The target is a TRAM domain-containing protein from a Thorarchaeota archaeon.

Target sequence: MQKVITGQIVAADISSMGDKRYGYLGIETDDNEHIKIKVTAFTKYDTLDVGAKVKIVLESVGDEALLAAKNINNAISR

Starting nanobody, numbered sequentially along the chain: QVQLQESGGGLVQAGGSLRLSCATSTHLSDLLGVAWFRQAPGKEREFVAVLIIMDGKTDYANSVKNRFTISRDNAKNTVYLQMNSLKPEDTAVYYCAAAEYIIKKDIPEDYENWGQGTQVTVSS

Backbone model:
Amino acid sequence: MQKVITGQIVAADISSMGDKRYGYLGIETDDNEHIKIKVTAFTKYDTLDVGAKVKIVLESVGDEALLAAKNINNAISR
Amino acid sequence: QVQLQESGGGLVQAGGSLRLSCATSTHLSDLLGVAWFRQAPGKEREFVAVLIIMDGKTDYANSVKNRFTISRDNAKNTVYLQMNSLKPEDTAVYYCAAAEYIIKKDIPEDYENWGQGTQVTVSS
Repeated sequence: MQKVITGQIVAADISSMGDKRYGYLGIETDDNEHIKIKVTAFTKYDTLDVGAKVKIVLESVGDEALLAAKNINNAISR
Repeated sequence: QVQLQESGGGLVQAGGSLRLSCATSTHLSDLLGVAWFRQAPGKEREFVAVLIIMDGKTDYANSVKNRFTISRDNAKNTVYLQMNSLKPEDTAVYYCAAAEYIIKKDIPEDYENWGQGTQVTVSS
């Protein structure tokens, strides 16, 4: 199932293999939650930079508690 | 399942200091956050301090700000609470709590894992 959150990237533990990025992000949501999420080679993202305001589409990946990002998009409005 | 063991409680005179330890059964990097709560007799459990592991951010209850410091030693898988300028009103059982994937800092129900508690008594 997919969940959508908005918030700020506050920490990143991201590795690279060629053009692919994978690892984990720490997110502080607009609802004052702190969430650890997974970034996979399939994650489509505008940015992974700490400090970025983002909208994230999360999905379950076999491992029940840890959600993976499907999309990470800039949430800065114009 | 993460197991937590508090230590370092005891009896101390007002104005004194104590350091509490919370040893975890896992690497701290596997956790999202570790917090301290306390409960005095006849009172509800209250938030004291939290350390968010991934970004290193800390937060404190107003009643302990500038007197208490939360810190970590990754090699020992241990989180500390340094308590300075202790007051009789700091007397309580202090609990360590940990969350793996999501927390709201001061909400005890968001923490999956708890220690047994350690008594801190501050005499006047």

Nothing here is measured: every structure and every effect on binding is a computed prediction.

Here's my read on mutating the binder's lysine 57 to serine: probably no real difference in predicted affinity. Lys57, in CDR2, forms a salt bridge with the target's Glu28, while the short serine makes no lasting contact. The bridge seems dispensable, as solvent-exposed ones often are. The starting nanobody remains the best design so far.

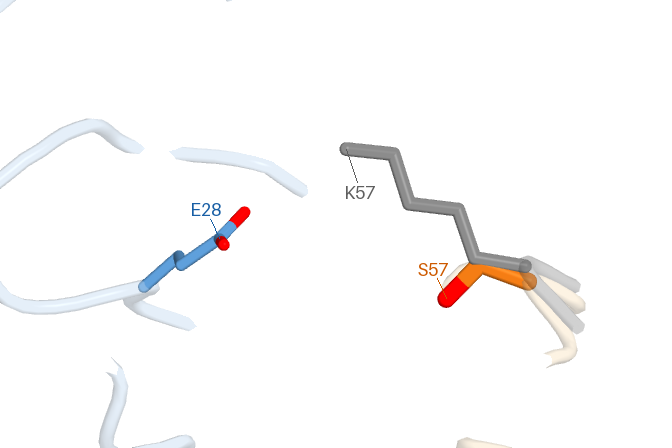
Lysine 57 to serine beside the target's Glu28, with the old side chain gray, the new one orange and target residues blue. Throughout, dashed lines are the polar contacts of just the one model drawn; the discussion ignores those that don't recur across predictions.

Flag on tyrosine 101 to arginine plus lysine 104 to phenylalanine, both in CDR3: the model suggests a loss of affinity. Tyr101 normally rests on the target's Ala65 and Leu66 and makes a backbone hydrogen bond with its Lys36. Lys104 hydrogen-bonds to the backbone of the target's Asp31 and lies against Glu33. The double mutant cannot be placed reliably on the target. Putting charge on a nonpolar patch and removing it beside acidic residues could both hurt, but I can't separate the two. Neither mutation is kept.

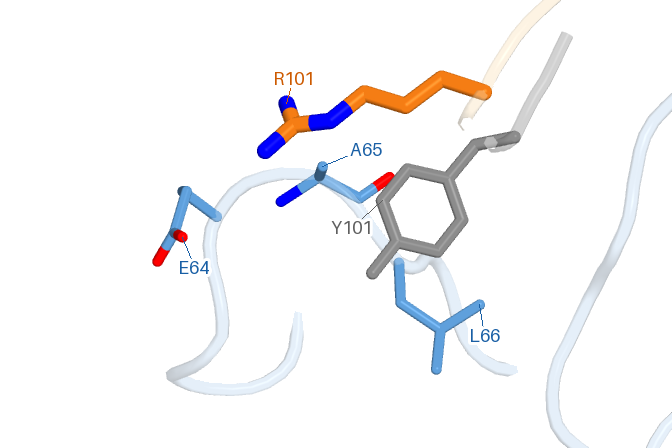
Tyrosine 101 to arginine, laid onto the earlier design's pose, with the target's Glu64, Ala65 and Leu66.

The next design changes isoleucine 102 to arginine in CDR3, and its predicted grip tightens. Ile102 sits against the target's Glu33 and Ile35. Arginine gives up that packing for a salt bridge with Glu33, while the binder's Lys104 trades its own packing on Glu33 for a salt bridge with Asp31. Matching these acidic residues apparently outweighs bringing a positive charge near the target's Lys3. This becomes the best design so far.

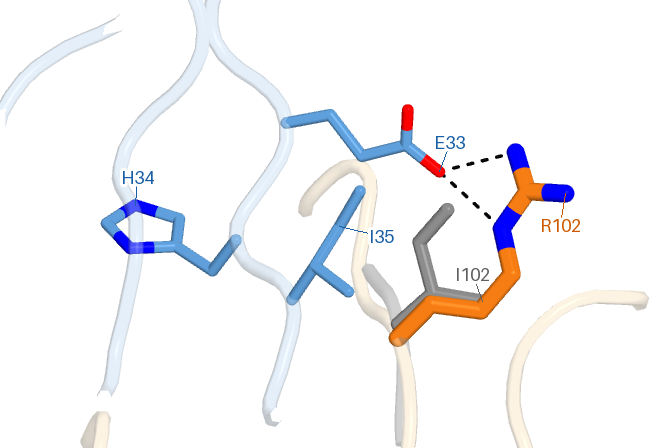
Isoleucine 102 to arginine, with the target's Glu33, His34 and Ile35.

Once tyrosine 101 is mutated to phenylalanine, the modelled interaction stays about as strong as in the best design so far. Phenylalanine keeps the backbone bond to the target's Lys36 and the packing on Ala65 and Leu66, so the hydroxyl appears to add little. Tyr101 stays.

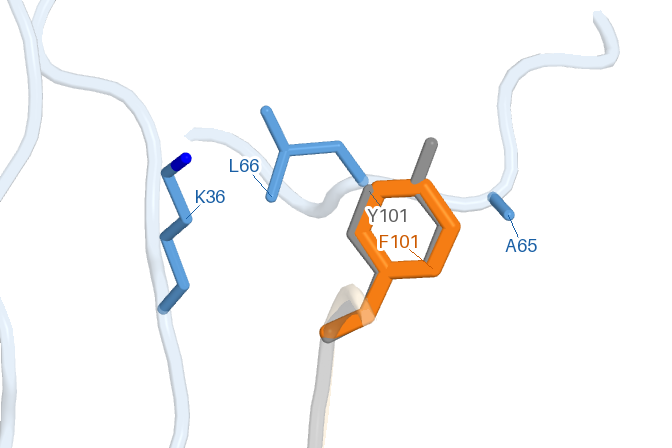
Tyrosine 101 to phenylalanine, with the target's Lys36, Ala65 and Leu66.

Basically, serine 29 to glutamine in CDR1 leaves predicted binding where it is. Ser29 has a backbone hydrogen bond to the target's Lys36 in the starting model, but by now only grazes it. The longer glutamine does no more and is dropped.

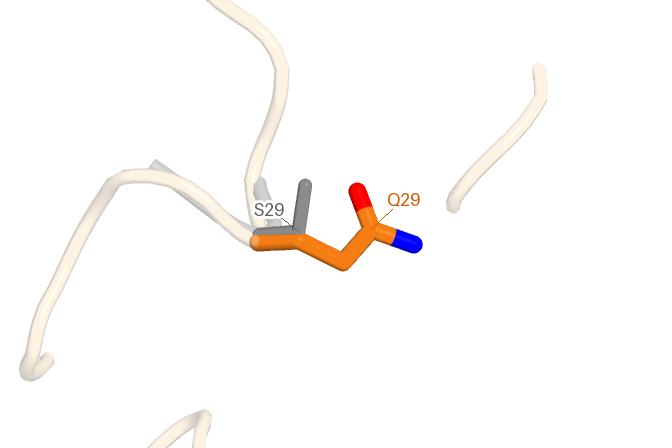
Serine 29 to glutamine, with no target residue close enough to draw.

The computed comparison puts serine 29 to tyrosine level with the best design so far. The glancing contact with the target's Lys36 becomes a backbone hydrogen bond again, but the ring finds nothing to lie against. This position looks peripheral, and serine stays.

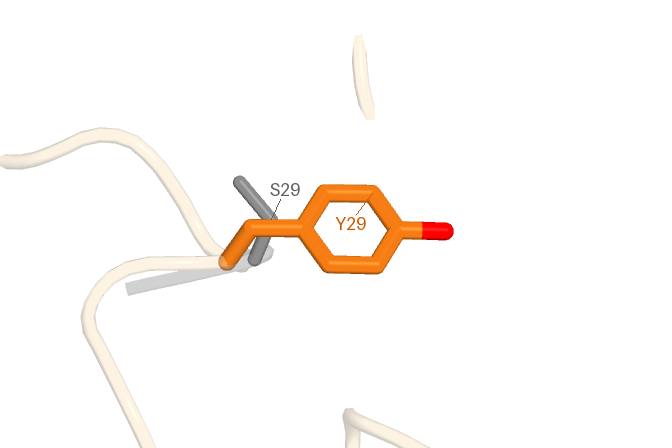
Serine 29 to tyrosine, with no target residue near enough to show.

My read on isoleucine 103 to valine in CDR3: predicted affinity is probably unchanged. Both residues pair backbone to backbone with the target's His34, a bond that doesn't need the extra carbon. The binder's Lys104 regains its packing on Glu33 without evident benefit, and the mutation is not kept.

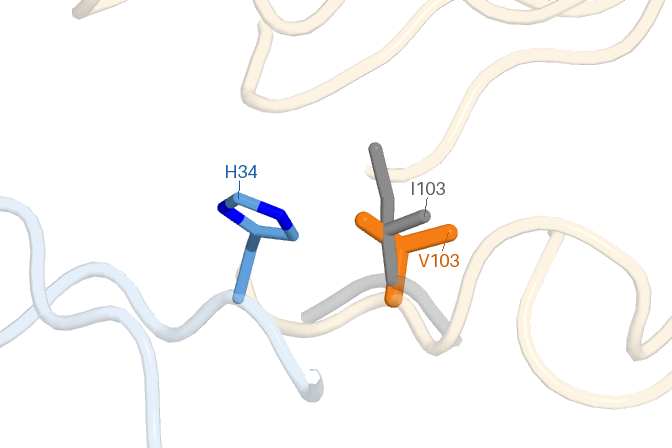
Isoleucine 103 to valine, with the target's His34.

Flag on aspartate 55 to serine in CDR2 together with isoleucine 103 to phenylalanine: a large predicted affinity gain. Asp55 packs against the target's Val10, whereas serine only brushes Val10 and Ala11. Phe103 keeps the backbone bond to the target's His34 and adds side-chain packing on it. Elsewhere, the binder's Leu32 now reaches Lys36, Arg102 settles on Ile35, and Lys104 lies against Glu33.

An aromatic ring is a good partner for histidine, and removing a carboxylate from beside a valine may also help, but this design can't apportion the credit. Both mutations go into the new best design so far.

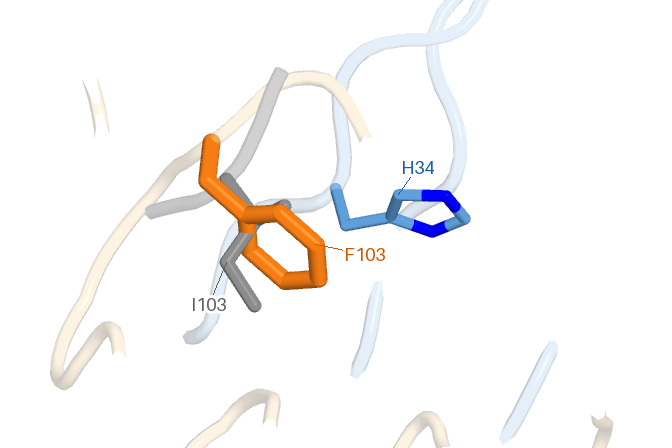
Isoleucine 103 to phenylalanine, with the target's His34.

On this new background the binder is again altered by tyrosine 101 to phenylalanine, and its modelled grip stays as it was. The backbone bond to the target's Lys36 and the packing on Ala65 and Leu66 persist. Again the hydroxyl looks optional, and tyrosine is retained.

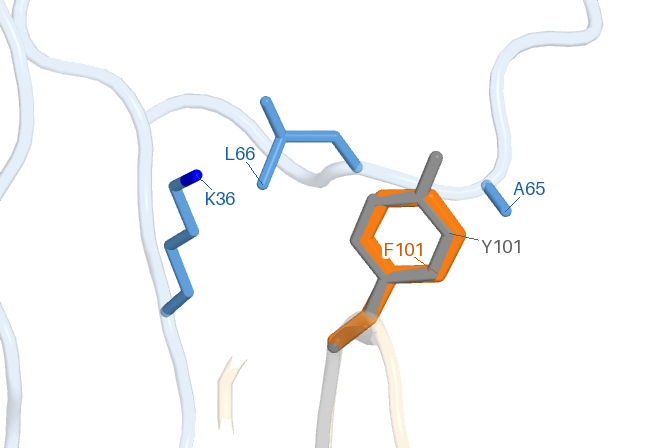
Tyrosine 101 to phenylalanine on the updated background, with the target's Lys36, Ala65 and Leu66.

Once serine 55 becomes tryptophan, the predicted interaction is undermined. Where serine hardly meets the target, tryptophan presses on its Val10, Gly26, Ile27 and His34. Meanwhile the binder's neighboring Met54 picks up the target's Ala12 and loses Lys36. I suspect the bulky ring nudges Met54 out of a better position, so more contact does not make a better fit. Ser55 stays.

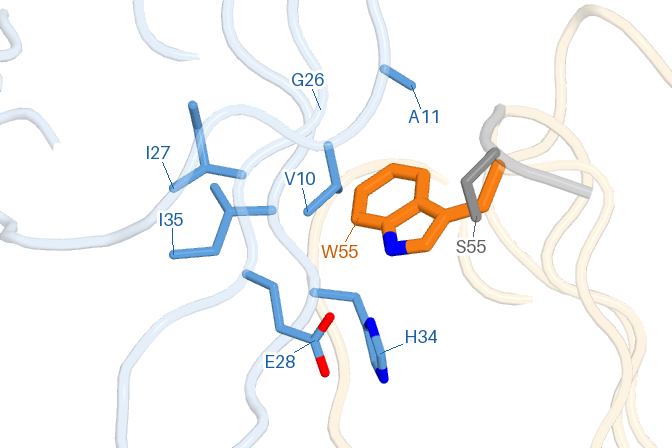
Serine 55 to tryptophan, with the target's Val10, Ala11, Gly26, Ile27, Glu28, His34 and Ile35.

Basically, lysine 104 to histidine moves predicted binding neither up nor down. The salt bridge with the target's Asp31 is replaced by a hydrogen bond to that residue's backbone, and packing on Glu33 survives. A polar contact seems sufficient here, even without a full charge. Lysine is carried forward.

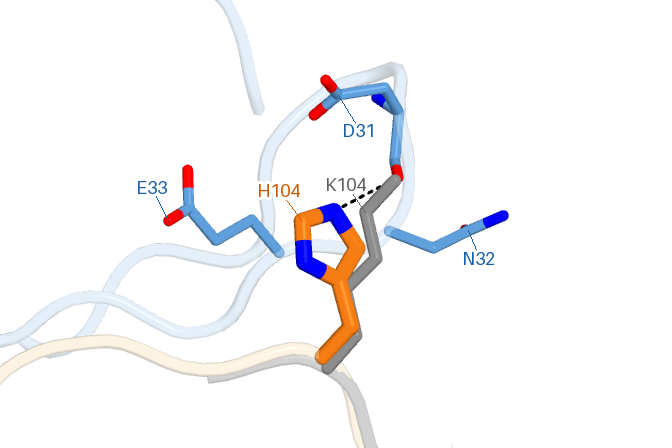
Lysine 104 to histidine, with the target's Asp31, Asn32 and Glu33.

Phenylalanine 103 to tyrosine comes out below the best design so far in predicted binding. Both rings pack on the target's His34 and both residues keep the backbone bond, so the contacts don't explain the drop. The hydroxyl may be awkward to accommodate, but that is a guess. Phe103 stays.

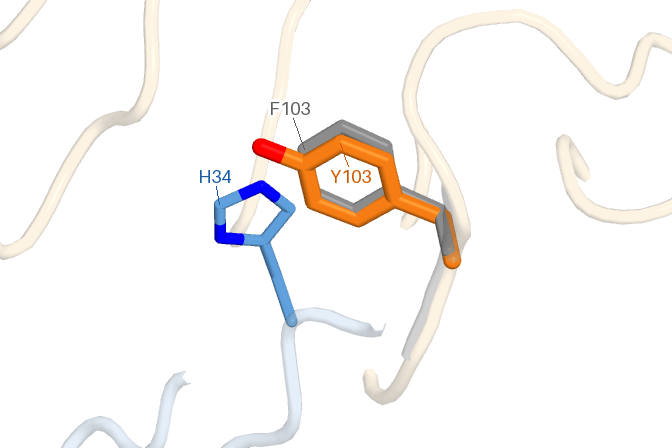
Phenylalanine 103 to tyrosine, with the target's His34.

Here's my read on leucine 32 to valine in CDR1 with phenylalanine 103 to serine: probably a large loss in predicted affinity. Leu32 spans the target's His34, Ile35 and Lys36, while valine reaches only His34. Ser103 holds the backbone bond but loses the packing on His34. The binder's Met54 also comes off Lys36, and Arg102 is no longer near the target's Lys3. Shrinking both side chains likely leaves this strand poorly covered, though their separate costs are unknown. Both are discarded.

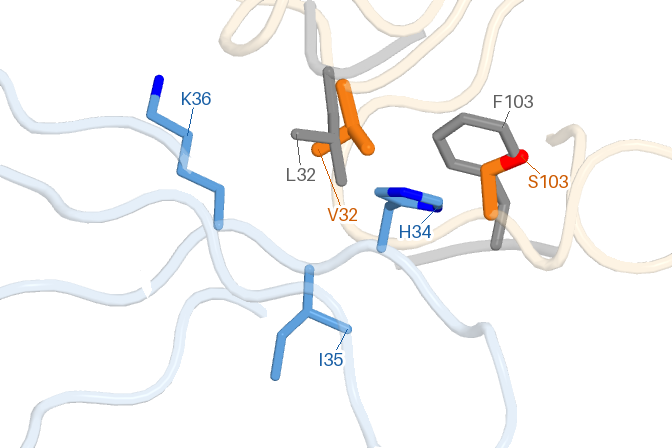
Leucine 32 to valine and phenylalanine 103 to serine, with the target's His34, Ile35 and Lys36.

Flag on glutamate 100 to tyrosine in CDR3: possibly no effect on computed affinity. Either residue only skims the target's Lys36, so the glutamate has no salt bridge to lose and the ring gains no real packing. Glu100 stays.

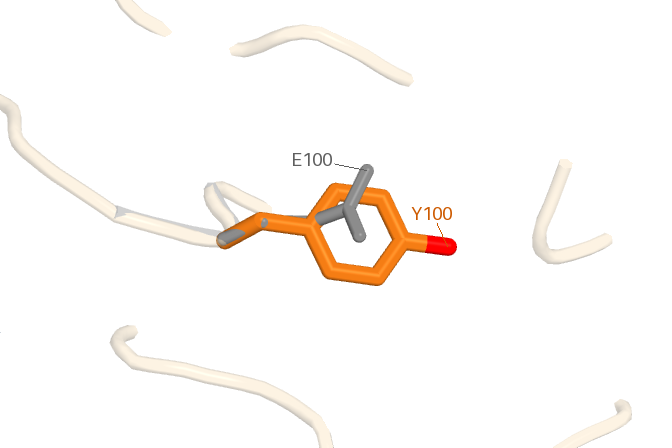
Glutamate 100 to tyrosine, with no target residue within drawing range.

The binder is next altered by tyrosine 101 to proline, which sharply loosens its predicted grip. The model still shows a backbone bond to the target's Lys36 and packing on Ala65 and Leu66, but the binder's Lys104 loses its salt bridge with Asp31. That seems too little to explain the drop, since His104 manages without the bridge. Proline restricts the backbone and lacks both an amide hydrogen and an aromatic ring, so it may fit the strand pairing poorly. It is not kept.

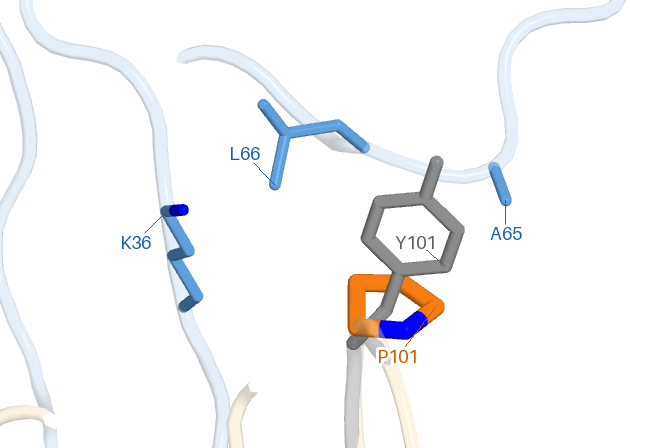
Tyrosine 101 to proline, with the target's Lys36, Ala65 and Leu66.

Once methionine 54 to asparagine and phenylalanine 103 to histidine are made together, the predicted interaction is badly weakened. Met54, in CDR2, normally lies across the target's Ala11, Tyr24, Leu25, Gly26 and Lys36, while Phe103 covers His34. This design has no trustworthy bound arrangement to inspect. Making both hydrophobic contacts polar is a plausible cause, but neither mutation can be blamed alone, and both are dropped.

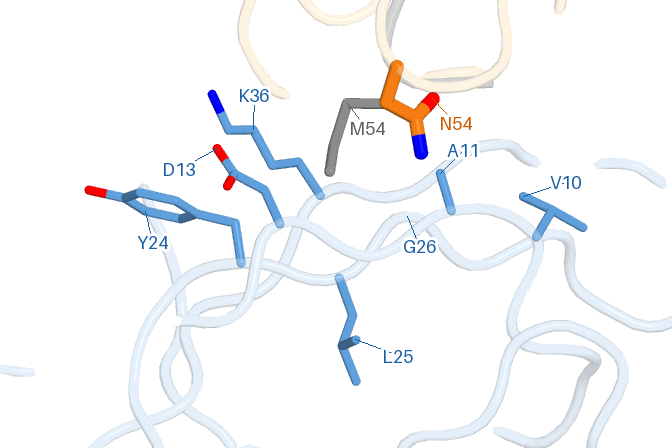
Methionine 54 to asparagine, laid onto the earlier design's pose, with the target's Val10, Ala11, Asp13, Tyr24, Leu25, Gly26 and Lys36.

Basically, isoleucine 52 to asparagine in CDR2 pushes predicted binding upward. Ile52 simply rests against the target's His34, whereas asparagine hydrogen-bonds to it. Histidine has polar nitrogens along its edge as well as a flat face, so a polar partner here probably complements the packing from the binder's Leu32 and Phe103. This mutation is kept.

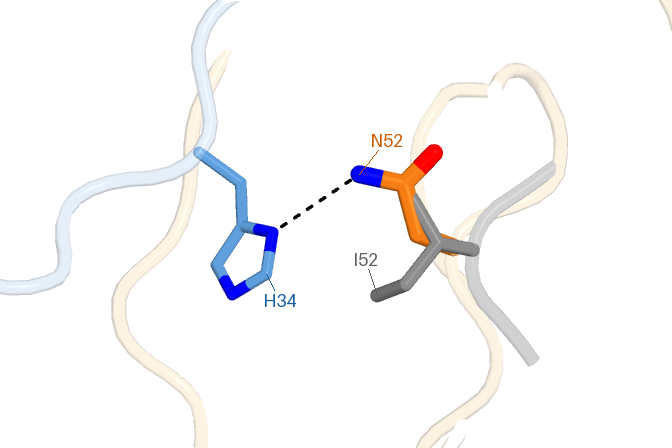
Isoleucine 52 to asparagine, with the target's His34.

That makes it the best design overall, carrying Asn52, Ser55, Arg102 and Phe103. It is predicted to bind far better than the starting nanobody, and its interface is modelled with confidence.

Final sequence: QVQLQESGGGLVQAGGSLRLSCATSTHLSDLLGVAWFRQAPGKEREFVAVLNIMSGKTDYANSVKNRFTISRDNAKNTVYLQMNSLKPEDTAVYYCAAAEYRFKKDIPEDYENWGQGTQVTVSS

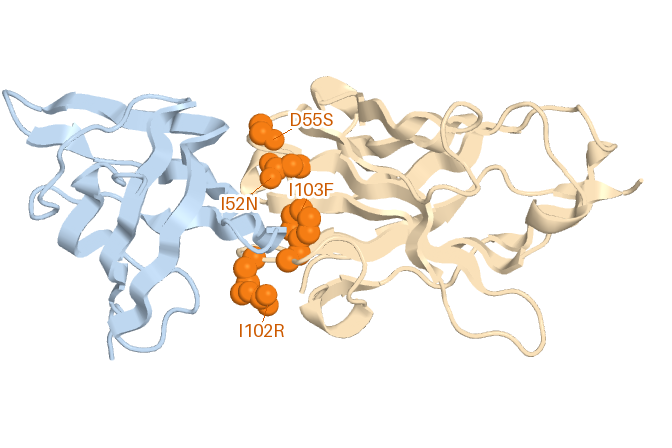
The final complex, with the target pale blue, the binder pale orange and side chains that differ from the start as orange spheres.

The predictions favor a binder built around the target's strand from Glu33 to Lys36, with binder positions 101 and 103 pairing backbone to backbone with Lys36 and His34. Position 101 suits either tyrosine or phenylalanine over the target's Ala65 and Leu66. The target's His34 is best served by phenylalanine at 103 and a hydrogen-bonding asparagine at 52. Arginine at 102 matches the target's Glu33, and lysine or histidine at 104 suits its Asp31.

The favored designs also keep the binder's Leu32 along the strand, Met54 on the patch around the target's Ala11 and Tyr24, and a small serine at 55, though the evidence for these comes largely from paired mutations. The substitutions tried at binder positions 29, 57 and 100 make little difference. The models argue against proline at 101, tyrosine at 103, tryptophan at 55, combining Arg101 with Phe104, and shrinking or making polar the hydrophobic side chain at 103 together with that at 32 or 54.